# Tuning an antibody against glmS

An asparagine on a helix, flanked in sequence by arginines and lysines, marks this site on the target, glutamine--fructose-6-phosphate aminotransferase (glmS) from Sulfurisphaera tokodaii. The binder is an antibody Fv. All structures and binding effects here are inferred by computation, not measured.

Target sequence, possibly a single domain: VIEEIKNAERVIVIGAGTSYHAGLYFSIELNRLGINSLPVIASEYYNVRSKKGDLVFAISQSGETIDVLQGIRMMRNSGAKIISLTNVIESAIARESDYKIYMRAGPEIGVAATKTFTTQLASILFILSVLKKENLKKMEK

Starting antibody: VH: EVQLVQSGAEVKKPGATVKISCKVSGGTFSSYAIHWVQQAPGKGLEWMGRINPSGGSTYYNQKFKDKATITADKSTDTAYMELSSLRSEDTAVYFCARGTYSGYDAPDYFDYWGQGTLVTVSS VL: DIQMTQSPSSVSASVGDRVTITCKASQGIDSYVAWYQQKPGKAPKLLIYAADSLQSGVPSRFSGSGSGTDFTLTISSLQPEDFATYYCQQYDSYTFGGGTKVEIK

The two are predicted to dock like this:
Amino acid sequence: VIEEIKNAERVIVIGAGTSYHAGLYFSIELNRLGINSLPVIASEYYNVRSKKGDLVFAISQSGETIDVLQGIRMMRNSGAKIISLTNVIESAIARESDYKIYMRAGPEIGVAATKTFTTQLASILFILSVLKKENLKKMEK
Amino acid sequence: EVQLVQSGAEVKKPGATVKISCKVSGGTFSSYAIHWVQQAPGKGLEWMGRINPSGGSTYYNQKFKDKATITADKSTDTAYMELSSLRSEDTAVYFCARGTYSGYDAPDYFDYWGQGTLVTVSS
Amino acid sequence: DIQMTQSPSSVSASVGDRVTITCKASQGIDSYVAWYQQKPGKAPKLLIYAADSLQSGVPSRFSGSGSGTDFTLTISSLQPEDFATYYCQQYDSYTFGGGTKVEIK
């Protein structure tokens, strides 16, 4: 996963609702690291023309978000690779992804959307921390 | 397993109308566009149009816009194509094919195909 | 309309031969190209999408390449079941090439 992000010509981050906001944060931090990135509201996926060399990072806790699913289907048509960040093994989005990251949040009772966002951010922060360590290695050389 | 099963062969006279059905099983019907493709005898493939079953929106190849009418029935998971004012040059095999998503008119290829329906127009 | 010029129109080949089929688009279409195989009396079968991505269940002897306007389907070692007609398709606006019939020499 880290190698795919580093080697992508552009990282398209797609999500709906709170997942979009987590994706926006991820995209901003990727750009700060020198990795070209574009955040996309899932319902507006049709405004983006994907290309071979793009990496699509799809954020969906359920793995069944319809606009995200339609977006990754359209973007795969150009040969883009798909990474999914979901909490459901065998979900539609996970099954249709080339690479899969599963959030490790347990079952929740109560305000699930808030806990879902925190888990998405935790996964994103971990990815960013590994990418930052790789950048420090390059600078030492 | 996704399958597209088309109605049987038809023999029609010039001026007649034919309606071809394409029943989709093994998947979510409204999630995928249904396309129609003509293959005249001994000829290649030609795209005719498509329908997005969820909203019923259609888009046609200009060559066929006055010949073909594409519809869908979500309650039976079936798409239809009606050909009107049939002429001898309409003699062909007609295929339905499934796209990979249902949305705006954007790039798509066809991963599942119906078996084809021969329509013969003769006097 | 985007025209797809497919060549050759036919090729005579033996089992084990390497077969190359080309398509040229009249304008740039990125990698929005699919390749289909069609046997007589049957529906087309998807082989390649996105110019070079192999469809699940398709043998690895089939490969695609190209981007922009020039695209190629290659069969690395022709098998008896590969004698068929092959079509390229640009799927930006859905135009097929004229087809290439692969025949037994």
């Amino acid at each position: 996963v880290i190698e795919e992000i580093k080697n992508a010509e552009r990282v398209i981050v797609i999500g709906a609702g709170t997942s979009y906001h987590a994706g926006l944060y991820f995209s901003i931090e990727l750009n700060r690291l020198g990795i070209n990135s574009l955040p996309v509201i899932a319902s507006e996926y049709y405004n983006v023309r994907s290309k071979k060399g793009d990496l699509v990072f799809a954020i969906s806790q359920s793995g069944e978000t319809i606009d995200v699913l339609q977006g990754i289907r359209m973007m795969r048509n150009s040969g883009a690779k798909i990474i999914s960040l979901t909490n459901v093994i065998e979900s539609a989005i996970a099954r249709e992804s080339d690479y899969k990251i599963y959030m490790r949040a347990g079952p929740e009772i109560g305000v699930a959307a808030t806990k879902t966002f925190t888990t998405q951010l935790a996964s994103i922060l971990f990815i960013l921390s590994v990418l930052k360590k790789e950048n420090l290695k390059k600078m030492e050389k | 397993e996704v399958q597209l099963v088309q109605s049987g062969a038809e023999v029609k006279k010039p001026g007649a109308t034919v309606k071809i059905s394409c029943k989709v099983s093994g998947g979510t019907f409204s999630s995928y566009a249904i396309h129609w493709v003509q293959q005249a005898p001994g000829k290649g493939l030609e795209w005719m149009g498509r329908i997005n079953p969820s909203g019923g929106s259609t888009y046609y190849n200009q060559k066929f816009k006055d010949k073909a009418t594409i519809t869908a029935d979500k309650s039976t998971d079936t798409a239809y194509m009606e050909l009107s004012s049939l002429r001898s040059e309409d003699t062909a095999v007609y295929f339905c094919a499934r796209g990979t998503y249902s949305g705006y008119d954007a790039p798509d290829y066809f991963d599942y195909w119906g078996q084809g329906t021969l329509v013969t127009v003769s006097s | 309309d985007i025209q797809m010029t497919q060549s050759p129109s036919s090729v005579s080949a033996s089992v084990g031969d390497r077969v190359t089929i080309t398509c040229k688009a009249s304008q740039g279409i990125d990698s929005y190209v699919a390749w289909y195989q069609q046997k007589p009396g049957k529906a087309p079968k998807l082989l390649i999408y996105a110019a070079d991505s192999l469809q699940s269940g398709v043998p690895s002897r089939f490969s695609g390449s190209g981007s922009g306007t020039d695209f190629t389907l290659t069969i690395s070692s022709l098998q008896p079941e590969d004698f068929a007609t092959y079509y390229c398709q640009q799927y930006d606006s859905y135009t097929f090439g004229g087809g290439t019939k692969v025949e037994i020499k």

Numbering runs sequentially along each chain. Antibody residues are marked heavy or light, and unmarked residues belong to the target.

At the start, that asparagine, Asn77, hydrogen-bonds with heavy Thr100, Pro107 and Asp108 in CDR-H3 and with light Tyr91. Heavy Tyr101 lies against Arg73 and Met74, while light-chain aspartates pair with Arg49 and Lys52. Each candidate is made from the best design so far, the template, and compared with it.

1. Q: In CDR-H3, heavy Tyr104 rests on Tyr46, and heavy Asp105 has no steady partner. What does heavy Y104W+D105V do? A: It is expected to be a stronger binder and becomes the template. The tryptophan stays on Tyr46, the valine finds no partner, and heavy Pro107 replaces heavy Ala106 against Met74. Either the larger ring or the lost charge could be responsible.

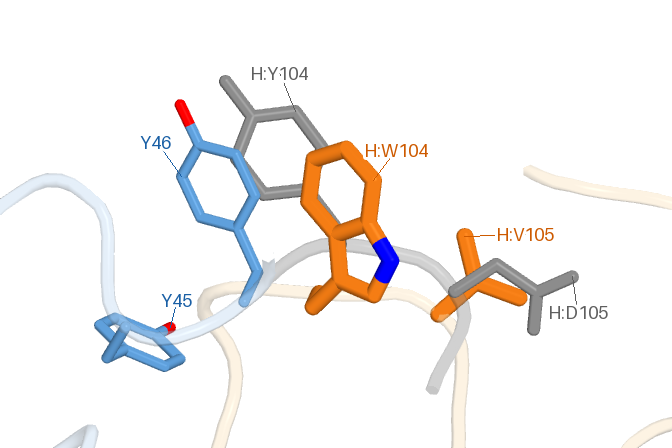
Heavy Y104W+D105V beside Tyr45 and Tyr46, with old side chains gray, new ones orange and target residues blue. The close-ups each come from a single predicted structure, whose polar contacts are dashed; a bond that most other predictions lack is treated as absent in the text.

2. Q: Heavy Ser102 bonds to Gln70 through its backbone, while heavy Val105 makes no lasting contact. How does heavy S102T+V105T fare? A: The prediction is level, so the template stays. Heavy Thr102 keeps that bond and adds others to Tyr45 and Gln70, without evident benefit.

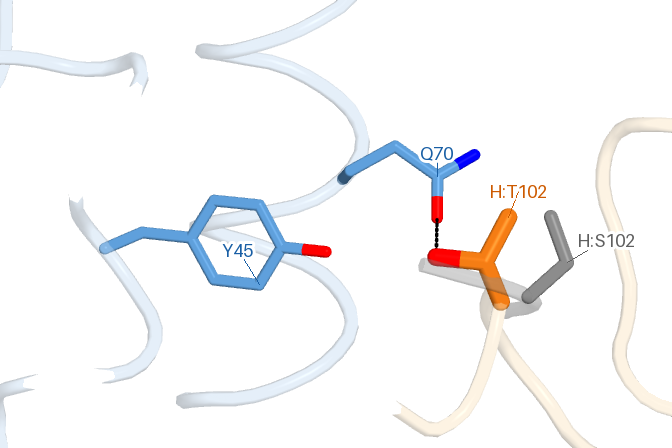
Heavy S102T with Tyr45 and Gln70.

3. Q: Heavy Asp108 bonds to Asn77, light Ala50 meets Lys52 and Ser78, and light Ile29 and Ser53 graze Arg49 and Lys52, respectively. What about heavy D108T with light I29Y+A50S+S53W? A: It comes out far behind in the prediction and is dropped. The antibody cannot be placed reliably, so its new contacts are unknown. Bulky rings in CDR-L1 and CDR-L2 may crowd the site, or the aspartate may be missed.

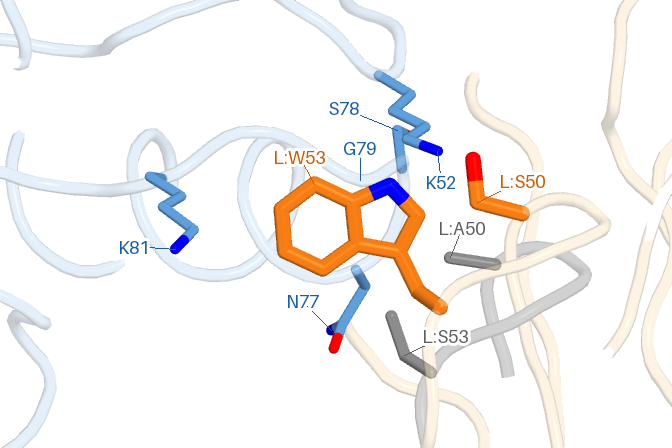
Light A50S+S53W near Lys52, Asn77 and Ser78.

4. Q: Neither heavy Ser57, in CDR-H2, nor heavy Val105 steadily touches the target. What follows from heavy S57Y+V105T? A: A weaker binder is expected, and the template stands. Heavy Thr105 brushes Tyr46, while heavy Trp104 loses its packing there, which may be the cost. Since candidate 2 tolerates V105T, suspicion falls on S57Y or the combination.

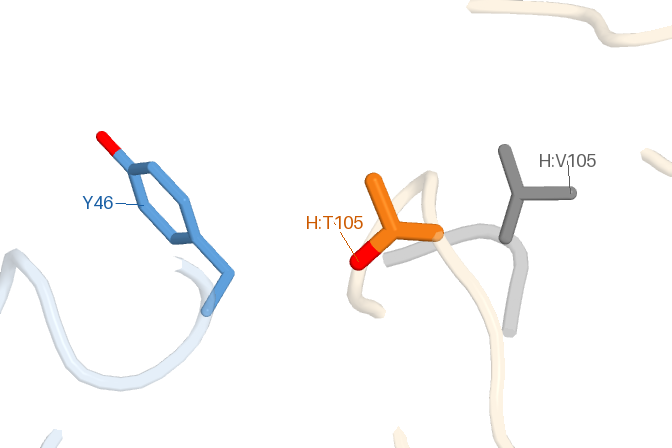
Heavy V105T next to Tyr46.

5. Q: Light Asp30, in CDR-L1, forms a salt bridge with Arg49. What if light D30E joins heavy V105T, at a position with no regular contact? A: Predicted binding is about the same, and neither is kept. Glutamate preserves the bridge, suggesting that the flexible arginine accepts either length of acid.

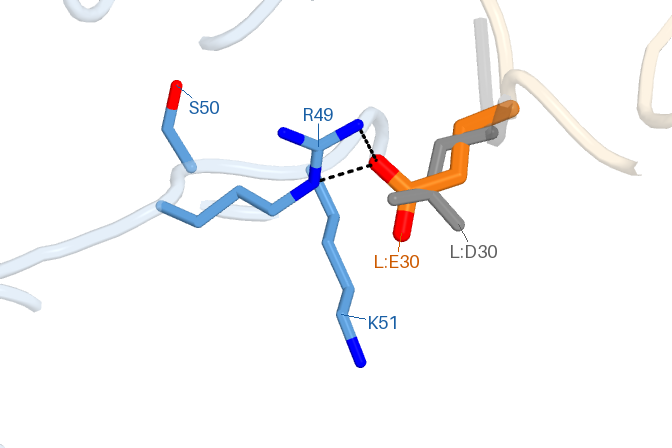
Light D30E alongside Arg49, Ser50 and Lys51.

6. Q: Heavy Trp104 sits on Tyr46, while heavy Val105, heavy Ala106 and light Ser93 in CDR-L3 lack partners. How does heavy W104Y+V105T+A106S with light S93D compare? A: It comes out slightly ahead in the prediction and is the new template. The restored tyrosine still covers Tyr46, and heavy Ser106 just reaches Met74. These contacts do not explain the gain, but tryptophan appears dispensable.

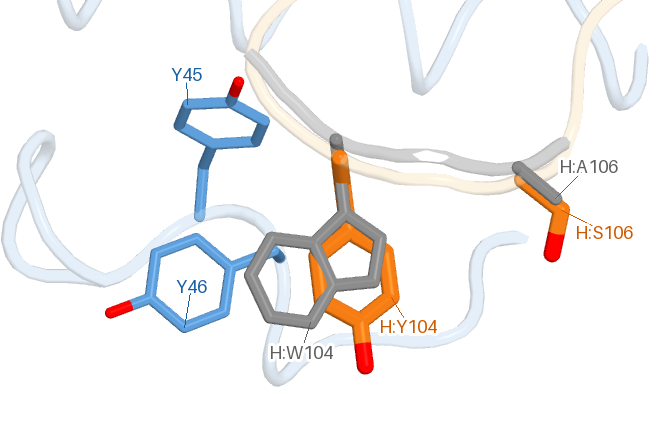
Heavy W104Y+A106S near Tyr45 and Tyr46.

7. Q: Light Ser53 skims Lys52, whereas light Gln55 in CDR-L2 and heavy Tyr59 in CDR-H2 have no steady contact. What comes of heavy Y59S with light S53D+Q55E? A: The prediction is a tie, leaving the template in place. Light Asp53 forms a salt bridge with Lys52, and light Ser31 settles against the same lysine, but heavy Tyr101 leaves Arg73. Gains and losses may cancel.

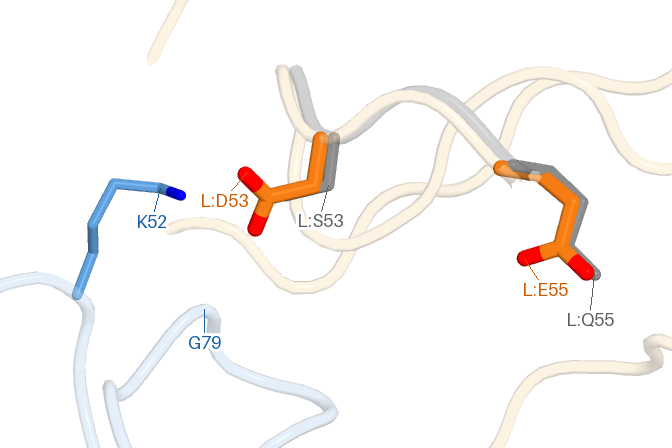
Light S53D+Q55E with Lys52 and Gly79.

8. Q: Heavy Tyr59 is away from the target, and heavy Ser106 only brushes Met74. Does heavy Y59S+S106A change anything? A: Computed binding hardly moves, and the pair is set aside. Neither new residue holds a contact, although light Tyr32 gains packing against Asn77. The hydroxyl at heavy 106 seems to matter little.

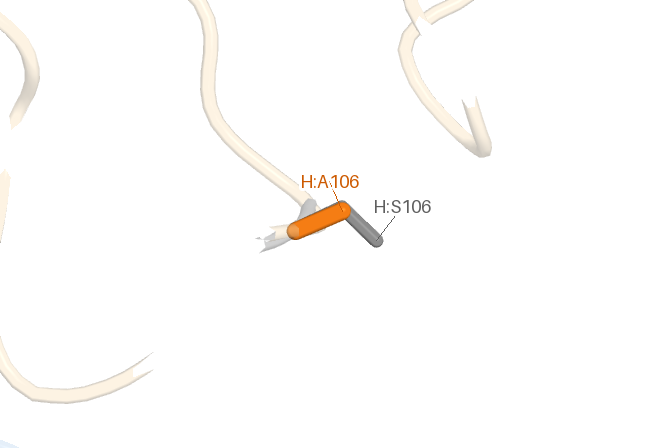
Heavy S106A, with no target residue near enough to draw.

9. Q: What does heavy Y59S do alone, replacing that unengaged tyrosine? A: It draws level in the prediction and is not adopted. The serine also lacks a partner, and heavy Tyr101 again leaves Arg73, so that contact may be worth little by itself.

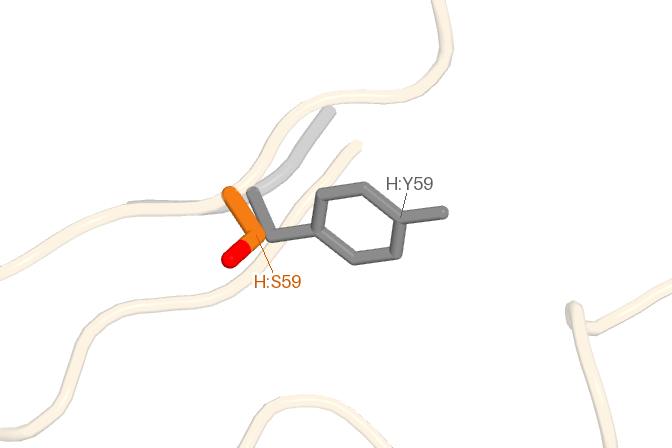
Heavy Y59S, with no target residue in range.

10. Q: Heavy Arg50, like heavy Tyr59, sits in CDR-H2 without a target partner. Where does heavy R50I+Y59S land? A: About even in the prediction, so the template remains. Neither replacement engages the target, yet contacts shift elsewhere. Asn77 and Lys52 gain some while Arg73 and Gln70 lose some, plausibly an even trade.

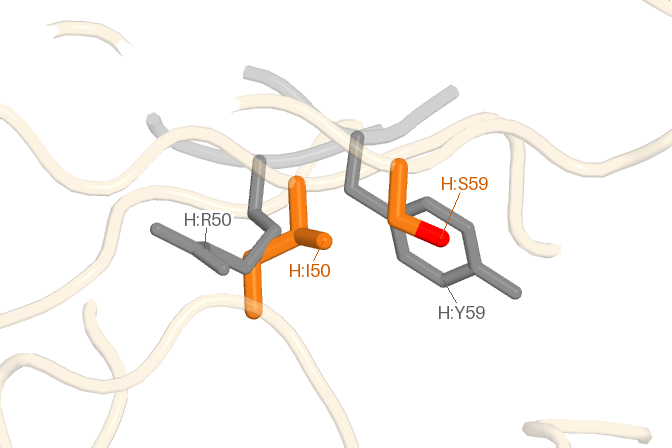
Heavy R50I+Y59S, with no target residue close enough to show.

11. Q: Light Ser53 grazes Lys52, while heavy Tyr59 and the CDR-L1 residues light Lys24, Gly28 and Val33 make no lasting contact. What about heavy Y59S with light K24Q+G28D+V33L+S53D? A: It is expected to be a slightly stronger binder, and all five mutations enter the template. Light Asp53 pairs with Lys52, and light Tyr32 leans on Asn77. A more negative light chain may suit this basic patch. Candidate 7 has the same bridge without a gain, however, so S53D cannot take sole credit.

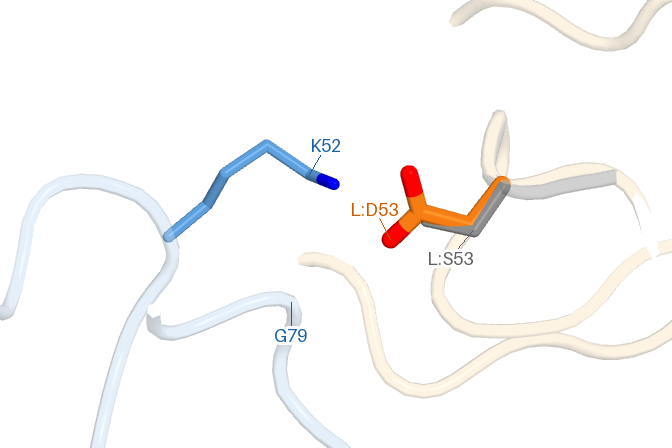
Light S53D beside Lys52 and Gly79.

12. Q: Heavy Ser106 lightly meets Met74, and light Gln24 and Ala34 have no target partners. How does heavy S106A with light Q24K+A34N fare? A: It comes out behind in the prediction and is discarded. The mutated positions gain no contacts, but light Tyr32 trades its Asn77 packing for a hydrogen bond to Ser50, and light Ser31 bonds to the Ser78 backbone. The larger residue at light 34 may shift CDR-L1, or the restored positive charge may be unwelcome.

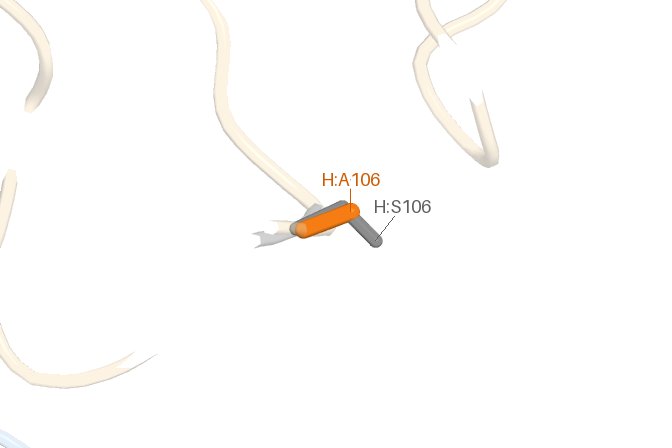
Heavy S106A, with no target residue within drawing distance.

13. Q: Heavy Gly27 in CDR-H1 and heavy Asn61 in the framework lack steady contacts, while heavy Ser106 skims Met74. What does heavy G27Y+N61A+S106A bring? A: No clear change is predicted, and the template holds. None of the new residues engages the target. Light Ser31 gains a bond to the Ser78 backbone as heavy Gly103 loses one to Tyr45, perhaps balancing out.

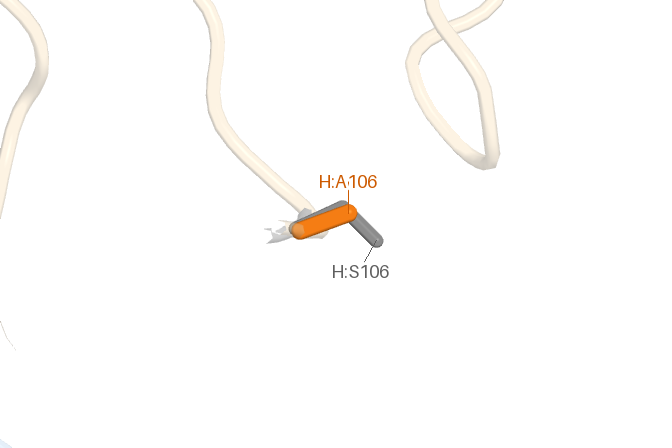
The heavy S106A position, with no target residue close by.

14. Q: Light Ser31, in CDR-L1, sits just within reach of Lys52, Asn77 and Ser78. What happens with light S31Y? A: It is expected to be a far weaker binder and is rejected. The ring presses against Lys52, as does light Asp52, and light Tyr32 bonds to Arg49. Across the interface, though, heavy Ser102 loses a hydrogen bond to Gln70, and heavy Gly103 loses those to Tyr45 and Gln70. The added bulk probably tilts the antibody and loosens CDR-H3.

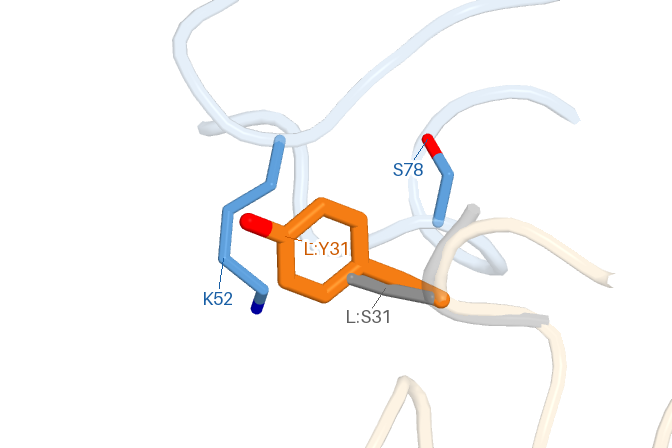
Light S31Y with Lys52 and Ser78.

The best design is candidate 11, which comes out far ahead of the start in the prediction and has a confidently modelled interface. It carries heavy Y59S+D105T+A106S and light K24Q+G28D+V33L+S53D+S93D.

Final antibody: VH: EVQLVQSGAEVKKPGATVKISCKVSGGTFSSYAIHWVQQAPGKGLEWMGRINPSGGSTSYNQKFKDKATITADKSTDTAYMELSSLRSEDTAVYFCARGTYSGYTSPDYFDYWGQGTLVTVSS VL: DIQMTQSPSSVSASVGDRVTITCQASQDIDSYLAWYQQKPGKAPKLLIYAADDLQSGVPSRFSGSGSGTDFTLTISSLQPEDFATYYCQQYDDYTFGGGTKVEIK

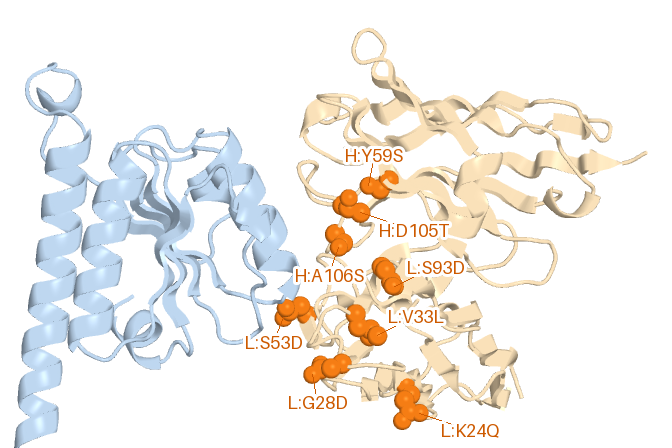
The final complex, with the target pale blue, the binder pale orange and side chains that differ from the start as orange spheres.

The predictions favor a binder that surrounds Asn77 with aromatic rings (heavy Tyr109, light Tyr32 and light Tyr91) and hydrogen-bond partners (heavy Thr100 and the heavy Pro107 backbone). Heavy Tyr101 covers Tyr45, Arg73 and Met74, and either tyrosine or tryptophan at heavy 104 serves for Tyr46. Small residues at heavy 102 and 103 supply bonds to Gln70 and Tyr45. The basic loop appears to suit acids, with light 30 and 92 facing Arg49 and light 52 and 53 facing Lys52.

The clearest thing to avoid is a bulky ring at light 31. Large aromatics at light 29, light 53 and heavy 57, asparagine at light 34 and loss of heavy Asp108 are also suspect, though each appears only in combination. An added contact does not by itself ensure stronger predicted binding, so check what the rest of the interface gives up for it.